Mutations in a minibinder against a putative iron-only hydrogenase system regulator

The target was a bacterial protein annotated as a putative iron-only hydrogenase system regulator, or possibly one domain of it. The site comprised largely hydrophobic strands and their adjoining loops.

Target sequence: MNNRIGVVGIVIEDSQQVDKINDILHVHAGVIAGRMGIPHPNGRDVNVISIVVDGTTDDIGSLTGKLGVLNGVSVKSALSKKTY

Starting binder sequence: SDAAEIAKRKSPGPKNKEEAEADVRYFRRILRRVRPNLDDKELEEELRELLRLAYKVLAEFAQ

Predicted complex (target, then binder):
């Protein structure tokens, strides 16, 4: 069991994707340790969701992969090198 | 809550000491929940790393 803690940032440029994003987050709730949002970064009219994740690299990769294929959605992540 | 305070921020990362302290409190609470067996030294090390990761991700979007 090699869980990594990390952060996933999700930029939503197409607001029609919000329901799909929430569905994906719900399916992957087991790896989500916390959620925060930053509306309108840099004064732009976009939504950013930041989440803290805790899971295996495979589990986190499944989440980010599903989010990353959505049109108008950008995903960036950073994971701790330490595992547990 | 600390999470709500972070979510209201318009810019990535903390602008001042109060925002930095709120970020620390929020991530410490998460770590205590998901890593309850870390001692205080280990927790502070993980907290510093988690904060670094969070600000790295936010900075990548603000470029």
């Amino acid at each position: 069991m090699n869980n990594r803690i990390g952060v996933v940032g999700i930029v939503i440029e197409d607001s029609q994707q919000v329901d799909k994003i929430n569905d994906i987050l719900h399916v992957h709730a087991g790896v989500i340790a916390g959620r925060m949002g930053i509306p309108h970064p840099n004064g732009r009219d976009v939504n950013v969701i930041s989440i803290v994740v805790d899971g295996t690299t495979d589990d986190i990769g499944s989440l980010t992969g599903k989010l990353g294929v959505l049109n108008g959605v950008s995903v960036k992540s950073a994971l701790s090198k330490k595992t547990y | 809550s600390d999470a709500a305070e972070i979510a209201k921020r318009k810019s990535p990362g903390p602008k001042n000491k109060e925002e930095a302290e709120a970020d620390v409190r929020y991530f410490r609470r998460i770590l205590r929940r998901v890593r309850p067996n870390l001692d205080d030294k280990e927790l502070e090390e993980e907290l510093r790393e988690l904060l670094r990761l969070a600000y790295k991700v936010l900075a990548e979007f603000a470029q």

The 63-residue binder met the site mainly through its second and third helices. No experiments were used, and all structures and binding effects were computational predictions. Each trial mutated the best binder so far, called the parent sequence, and was compared with it.

Trial 1. With Phe27 to Trp and Glu49 to Leu engineered in, the binder was predicted to be a far looser partner. Phe27, on helix 2, had rested against target Met36 and Val52, while Glu49, on helix 3, had only grazed target Ser80. The variant could not be placed reliably. Tryptophan may have been too bulky, but neither mutation was tested alone.

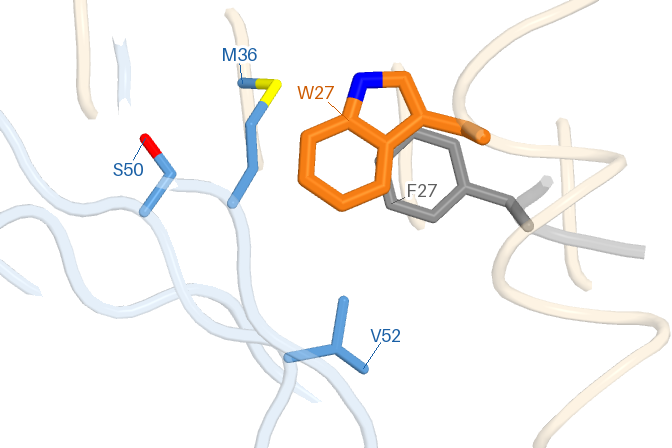
Binder Phe27 to Trp, with the old side chain in gray, the new one in orange, and target Met36, Ser50 and Val52 in blue. Throughout, dashed lines are the polar contacts of just the one model drawn; the text goes by what most predictions agree on, which may be fewer bonds.

Trial 2. With Val34 to Asn and Leu50 to Tyr in place, modelled binding was far worse. Leu50, on helix 3, had packed against target Ile5 and Val52, and Val34, on helix 2, had lightly touched target Ile5, Ala33 and Asp54. No dependable complex emerged. Added polarity and bulk plausibly suited this mostly nonpolar patch poorly.

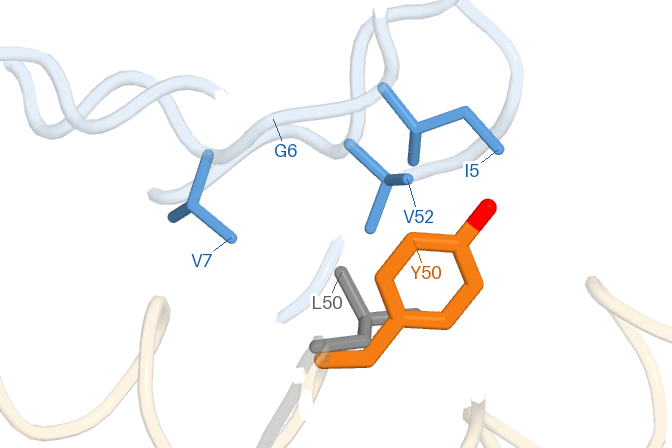
Binder Leu50 to Tyr, with target Ile5, Gly6, Val7 and Val52.

Trial 3. Given Arg33 to Gln and Arg35 to Ser, expected binding was greatly diminished. The binder's loop residue Arg35 had formed a salt bridge with target Asp54 and leaned on target Tyr84, whereas Arg33, on helix 2, had scarcely reached target Ala33. The variant's placement was uncertain, but removal of the salt bridge was a likely contributor.

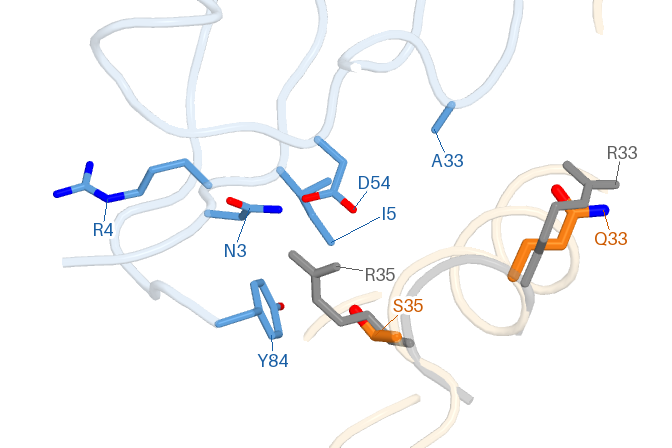
Binder Arg33 to Gln and Arg35 to Ser, with target Ile5, Ala33, Asp54 and Tyr84 among the residues drawn.

Trial 4. Put simply, Pro12 to His and Leu53 to Asn were predicted to make the binder stick far less tightly. Pro12, in a loop, had made no stable contact, while Leu53, on helix 3, had covered target Ala78, Leu79 and Ser80. No reliable arrangement was found, perhaps because polar asparagine could not replace leucine's packing.

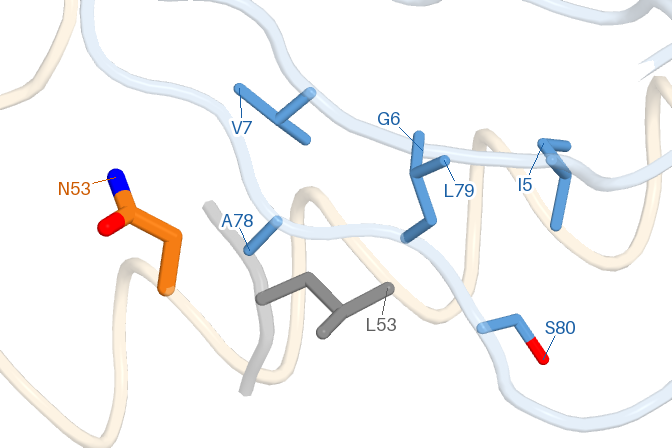
Binder Leu53 to Asn, overlaid on the parent's pose, with target Ala78, Leu79, Ser80 and nearby residues.

Trial 5. Introducing Ala7 to Phe and Glu46 to Arg gave a looser predicted partner. On helix 1, Ala7 had brushed target Gly37 and Pro39, whereas Phe7 lay against target Val7, Met36 and Ser50. On helix 3, Arg46 kept the hydrogen bond and packing with target Tyr84 but lost the salt bridge to target Lys82. The binder shifted, and its Leu50 left target Val52. Either the charge reversal or the new ring could have been responsible.

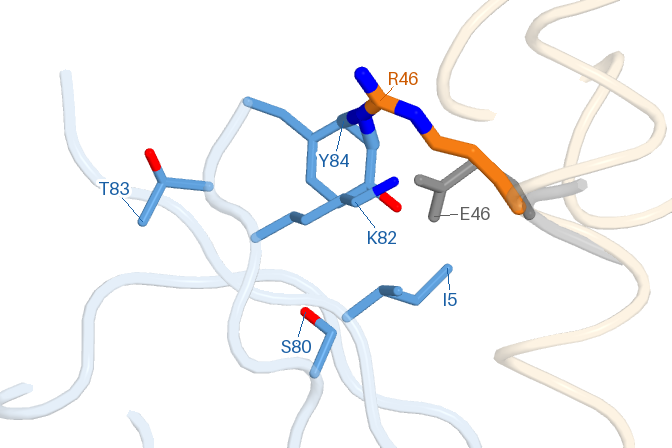
Binder Glu46 to Arg, with target Ile5, Ser80, Lys82, Thr83 and Tyr84.

Trial 6. With Lys10 to Leu and Ala54 to Leu in place, computed binding was better. In the binder's loop, Lys10 had skimmed target His40 and Pro41, whereas Leu10 packed against target Ile38. On helix 3, Leu54 retained alanine's contact with target Val7, which binder Leu53 now also reached. Greater hydrophobic burial may have helped at either position. Both mutations entered the parent sequence.

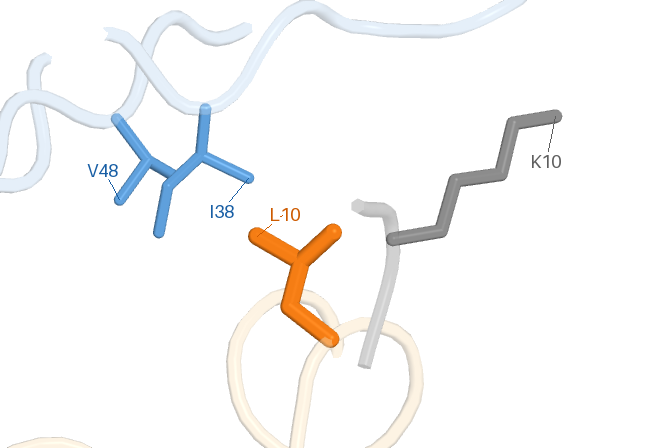
Binder Lys10 to Leu, with the old binder overlaid on the new pose beside target Ile38 and Val48.

Trial 7. Given Tyr26 to Phe and Leu54 to Tyr, expected binding improved. On helix 2, Phe26 gave up a hydrogen bond to the backbone of target Arg35, but extended its packing from target Met36 to Gly34, Arg35 and Val52. Tyr54 reached beyond target Val7 to Met36 and Ser50. Binder Ile30 gained target Ala33 and Gly34, while binder Glu46 and Leu53 stopped packing against target Tyr84 and Val7, respectively. Broader coverage of the strands apparently outweighed the losses, and both mutations were carried forward.

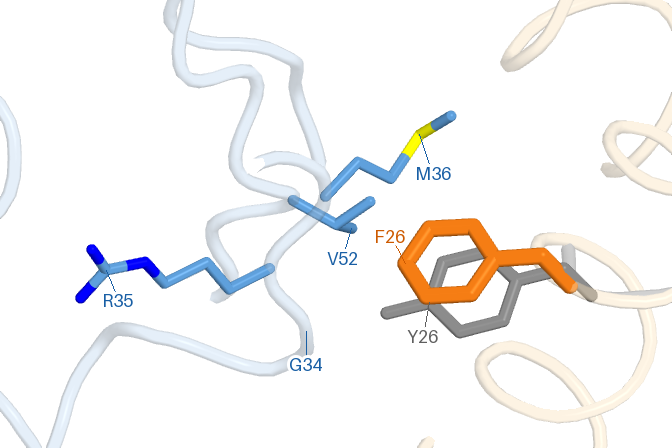
Binder Tyr26 to Phe, with target Gly34, Arg35, Met36 and Val52.

Trial 8. Tyr54 to Trp made the binder stick less tightly in the prediction. Tryptophan kept target Val7 and Ser50 but lost Met36. Binder Phe27 gained target Val7, while binder Leu50 lost target Val52. The larger ring system probably disturbed neighbouring packing, suggesting a limit to useful bulk here. Tyrosine was retained.

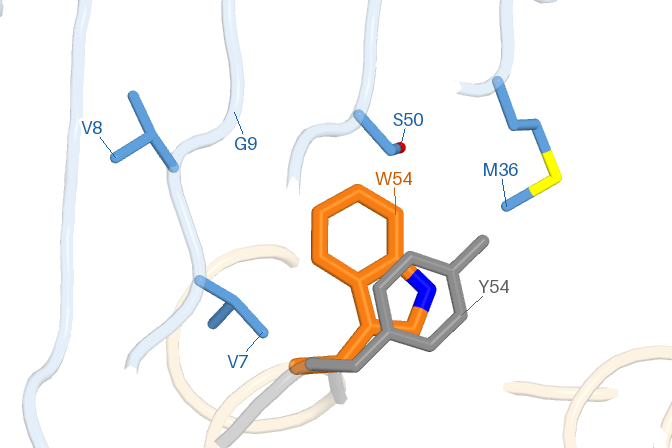
Binder Tyr54 to Trp, with target Val7, Val8, Gly9, Met36 and Ser50.

Trial 9. With Tyr55 to Gln engineered in, the binder was predicted to be about as tight a partner as before. Neither side chain at this helix 3 position steadily touched the target, which probably explained the tolerance. Binder Ile6 gained a contact with target Asn47 without evident benefit, and the parent sequence was kept.

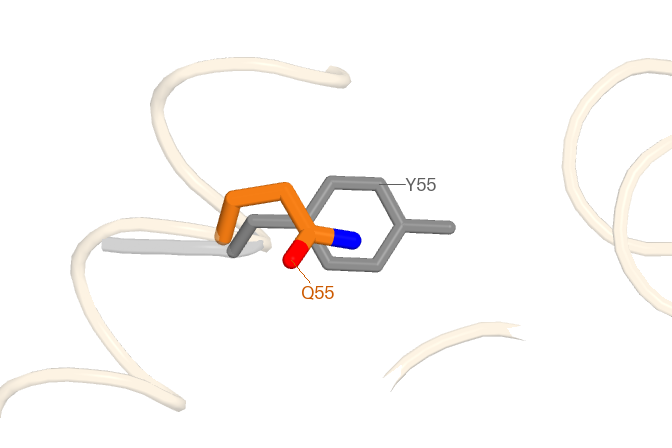
Binder Tyr55 to Gln, with no target residue near enough to draw.

Trial 10. With Arg35 to Ser and Tyr54 to Glu in place, modelled binding was far worse. Ser35 lost the salt bridge to target Asp54 and the packing with target Tyr84, merely grazing target Ile5. Glu54 kept only target Val7, bringing a charge to a nonpolar surface. Binder Leu53 gained target Val7, but binder Leu50 lost target Val52. Both mutations were plausibly costly, though their shares could not be separated.

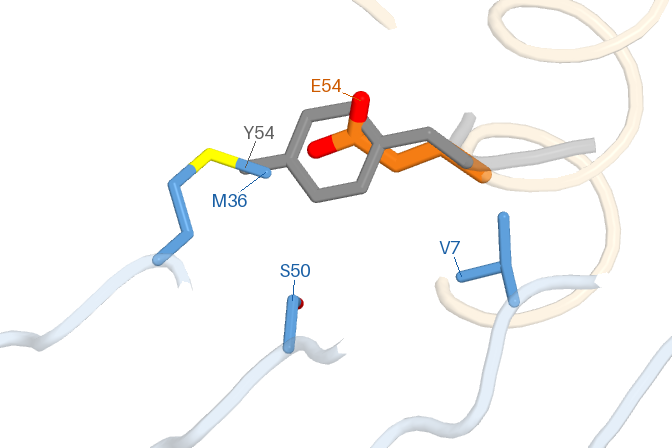
Binder Tyr54 to Glu, with target Val7, Met36 and Ser50.

Trial 11. Put simply, Leu10 to Ile was predicted to leave the binder sticking much as before. In the current parent sequence Leu10 only just reached target Val48, whereas Ile10 packed against it. Closer contact from this loop seemed to add little, and the mutation was not adopted.

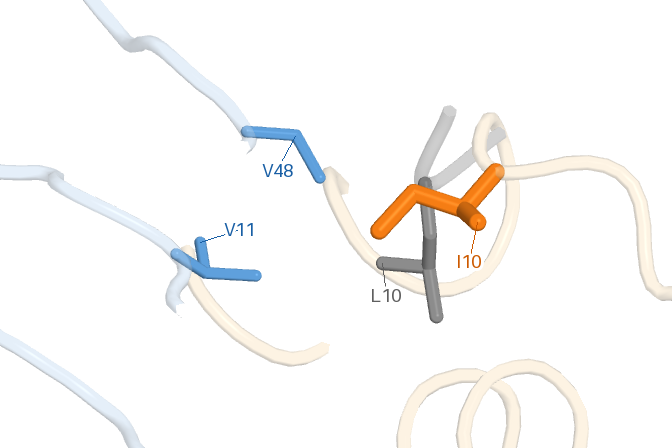
Binder Leu10 to Ile, with target Val11 and Val48.

Trial 12. Introducing Leu50 to Ile produced a looser partner in the computation. Both side chains lay against target Ile5 and Val52, so the contacts did not explain the decline. Isoleucine branches closer to the backbone and generally favours helices less, which may have mattered. Leucine stayed.

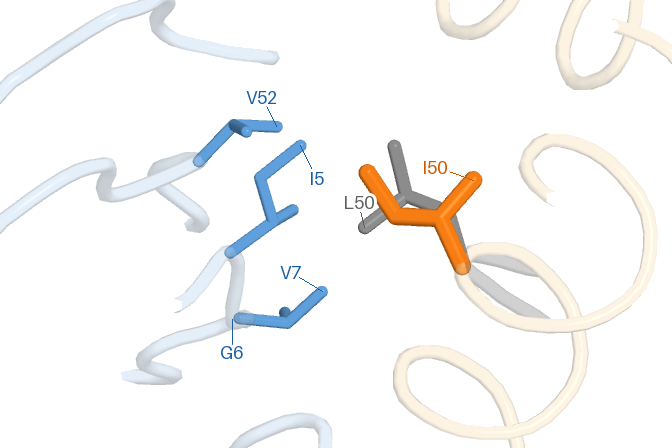
Binder Leu50 to Ile, with target Ile5, Gly6, Val7 and Val52.

Trial 13. With Leu38 to Ser and Leu53 to Met in place, predicted binding was far worse. Loop residue Leu38 had made marginal contact with target Tyr84, and Leu53 had sat against target Ala78, Leu79 and Ser80. The variant yielded no trustworthy complex. Flexible methionine may have packed less well, or serine may have destabilized the binder's loop.

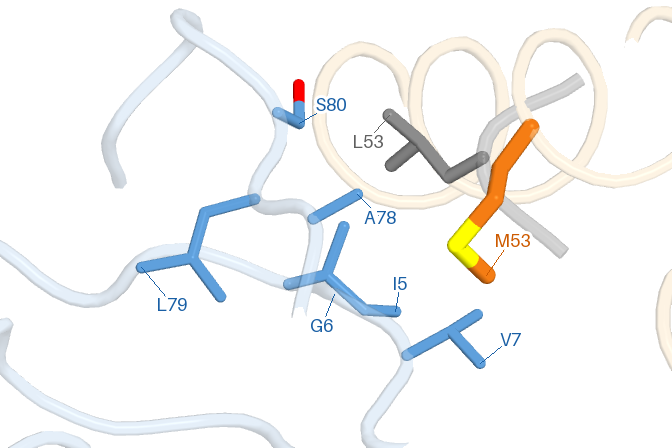
Binder Leu53 to Met, overlaid on the parent's pose, with target Ala78, Leu79, Ser80 and nearby residues.

Trial 14. Given Ile30 to Phe and Phe61 to Ile, expected binding was diminished. On helix 2, Phe30 kept target Ala33 and Val52 but exchanged Gly34 for Ile5. On helix 3, Ile61 kept target Gly9, Val11 and Lys76 but exchanged Ser74 and Val75 for Val48. Binder Arg35 gained target Ile5, while binder Leu50 lost target Val52. This trial alone could not assign the decline to either mutation.

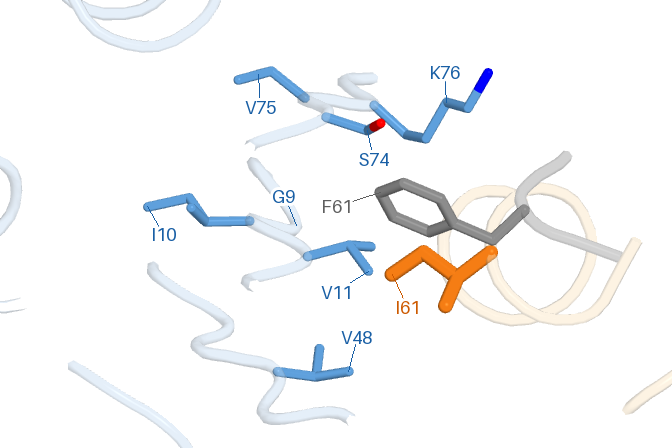
Binder Phe61 to Ile, with target residues including Gly9, Val11, Val48, Ser74, Val75 and Lys76.

Trial 15. Leu10 to Phe and Glu49 to Asp were predicted to leave the binder sticking about as tightly. Phe10 lost leucine's faint contact with target Val48, while Asp49 hydrogen-bonded to target Ser80, which glutamate had only brushed. The effects may have been small or may have cancelled. Neither mutation was kept.

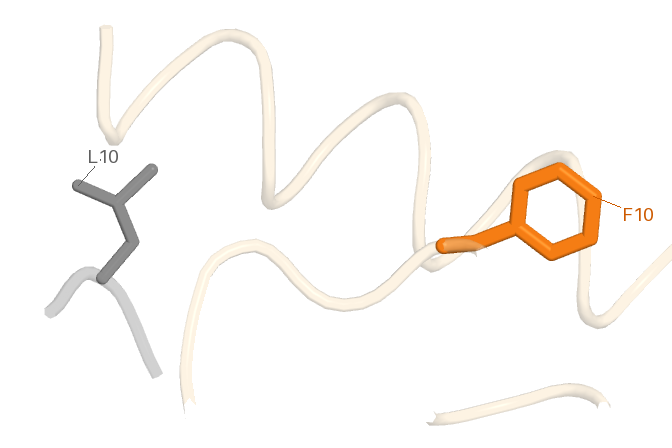
Binder Leu10 to Phe, with the old binder overlaid on the new pose and no target residue near enough to draw.

Trial 16. With Phe61 to Ile engineered in alone, the binder was predicted to be a tighter partner. Ile61 again traded target Ser74 and Val75 for Val48 while keeping Gly9, Val11 and Lys76. Binder Phe26 and Ile30 lost packing with target Arg35 and Gly34, respectively. The compact, branched side chain perhaps fitted the target's Val11 and Val48 better, and it was carried forward. By comparison, Ile30 to Phe emerged as the unfavourable mutation in trial 14, at least alongside Ile61.

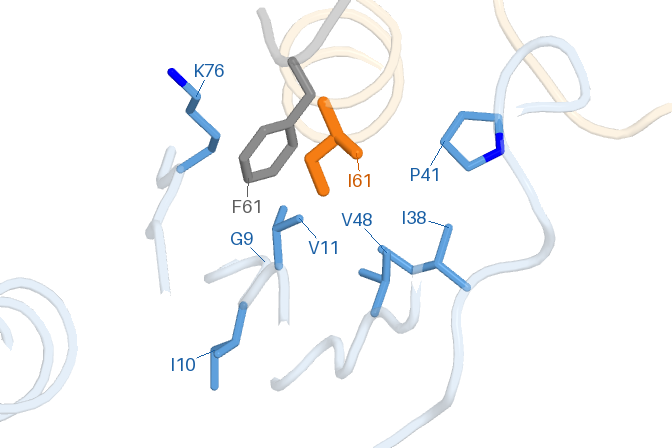
Binder Phe61 to Ile, with target residues including Gly9, Val11, Val48 and Lys76.

The best design came from trial 16 and was predicted to bind far better than the starting binder. Its net mutations were Lys10 to Leu, Tyr26 to Phe, Ala54 to Tyr and Phe61 to Ile, and its interface was modelled with confidence.

Final binder sequence: SDAAEIAKRLSPGPKNKEEAEADVRFFRRILRRVRPNLDDKELEEELRELLRLYYKVLAEIAQ

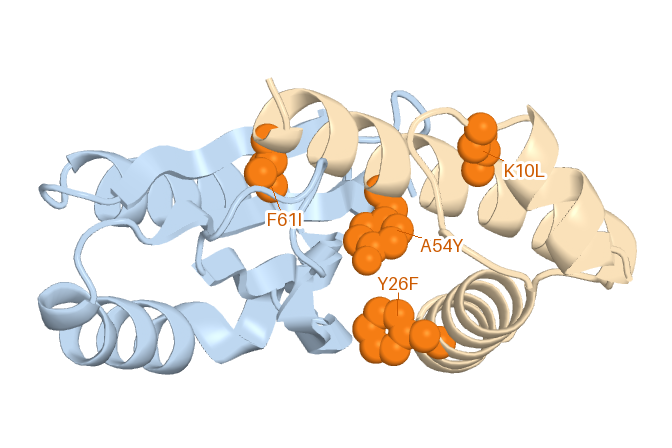
The final complex, with the target in pale blue, the binder in pale orange and side chains that differ from the start as orange spheres.

Overall, the predictions favoured a fitted hydrophobic face across the target's strands. From binder helix 2, aromatic Phe26 and Phe27 and aliphatic Ile30 together covered target Ala33, Gly34, Met36 and Val52. From helix 3, Leu50 met target Ile5 and Val52, Tyr54 spanned target Val7 and Met36, and Leu53 and Val57 lined target Lys76 through Ser80. Isoleucine was preferred to phenylalanine at binder position 61. Complementary charges flanked this face, pairing binder Arg35 with target Asp54 and binder Glu46 with target Lys82. Binder position 55 tolerated glutamine, and position 10 accepted several hydrophobic residues.

The predictions disfavoured extra bulk in the form of binder Trp54 or Phe30, and even isoleucine in place of Leu50. Less certainly, because those mutations came in pairs, they argued against enlarging binder Phe27, replacing Leu53, breaking either salt bridge, or placing a charge in the hydrophobic face.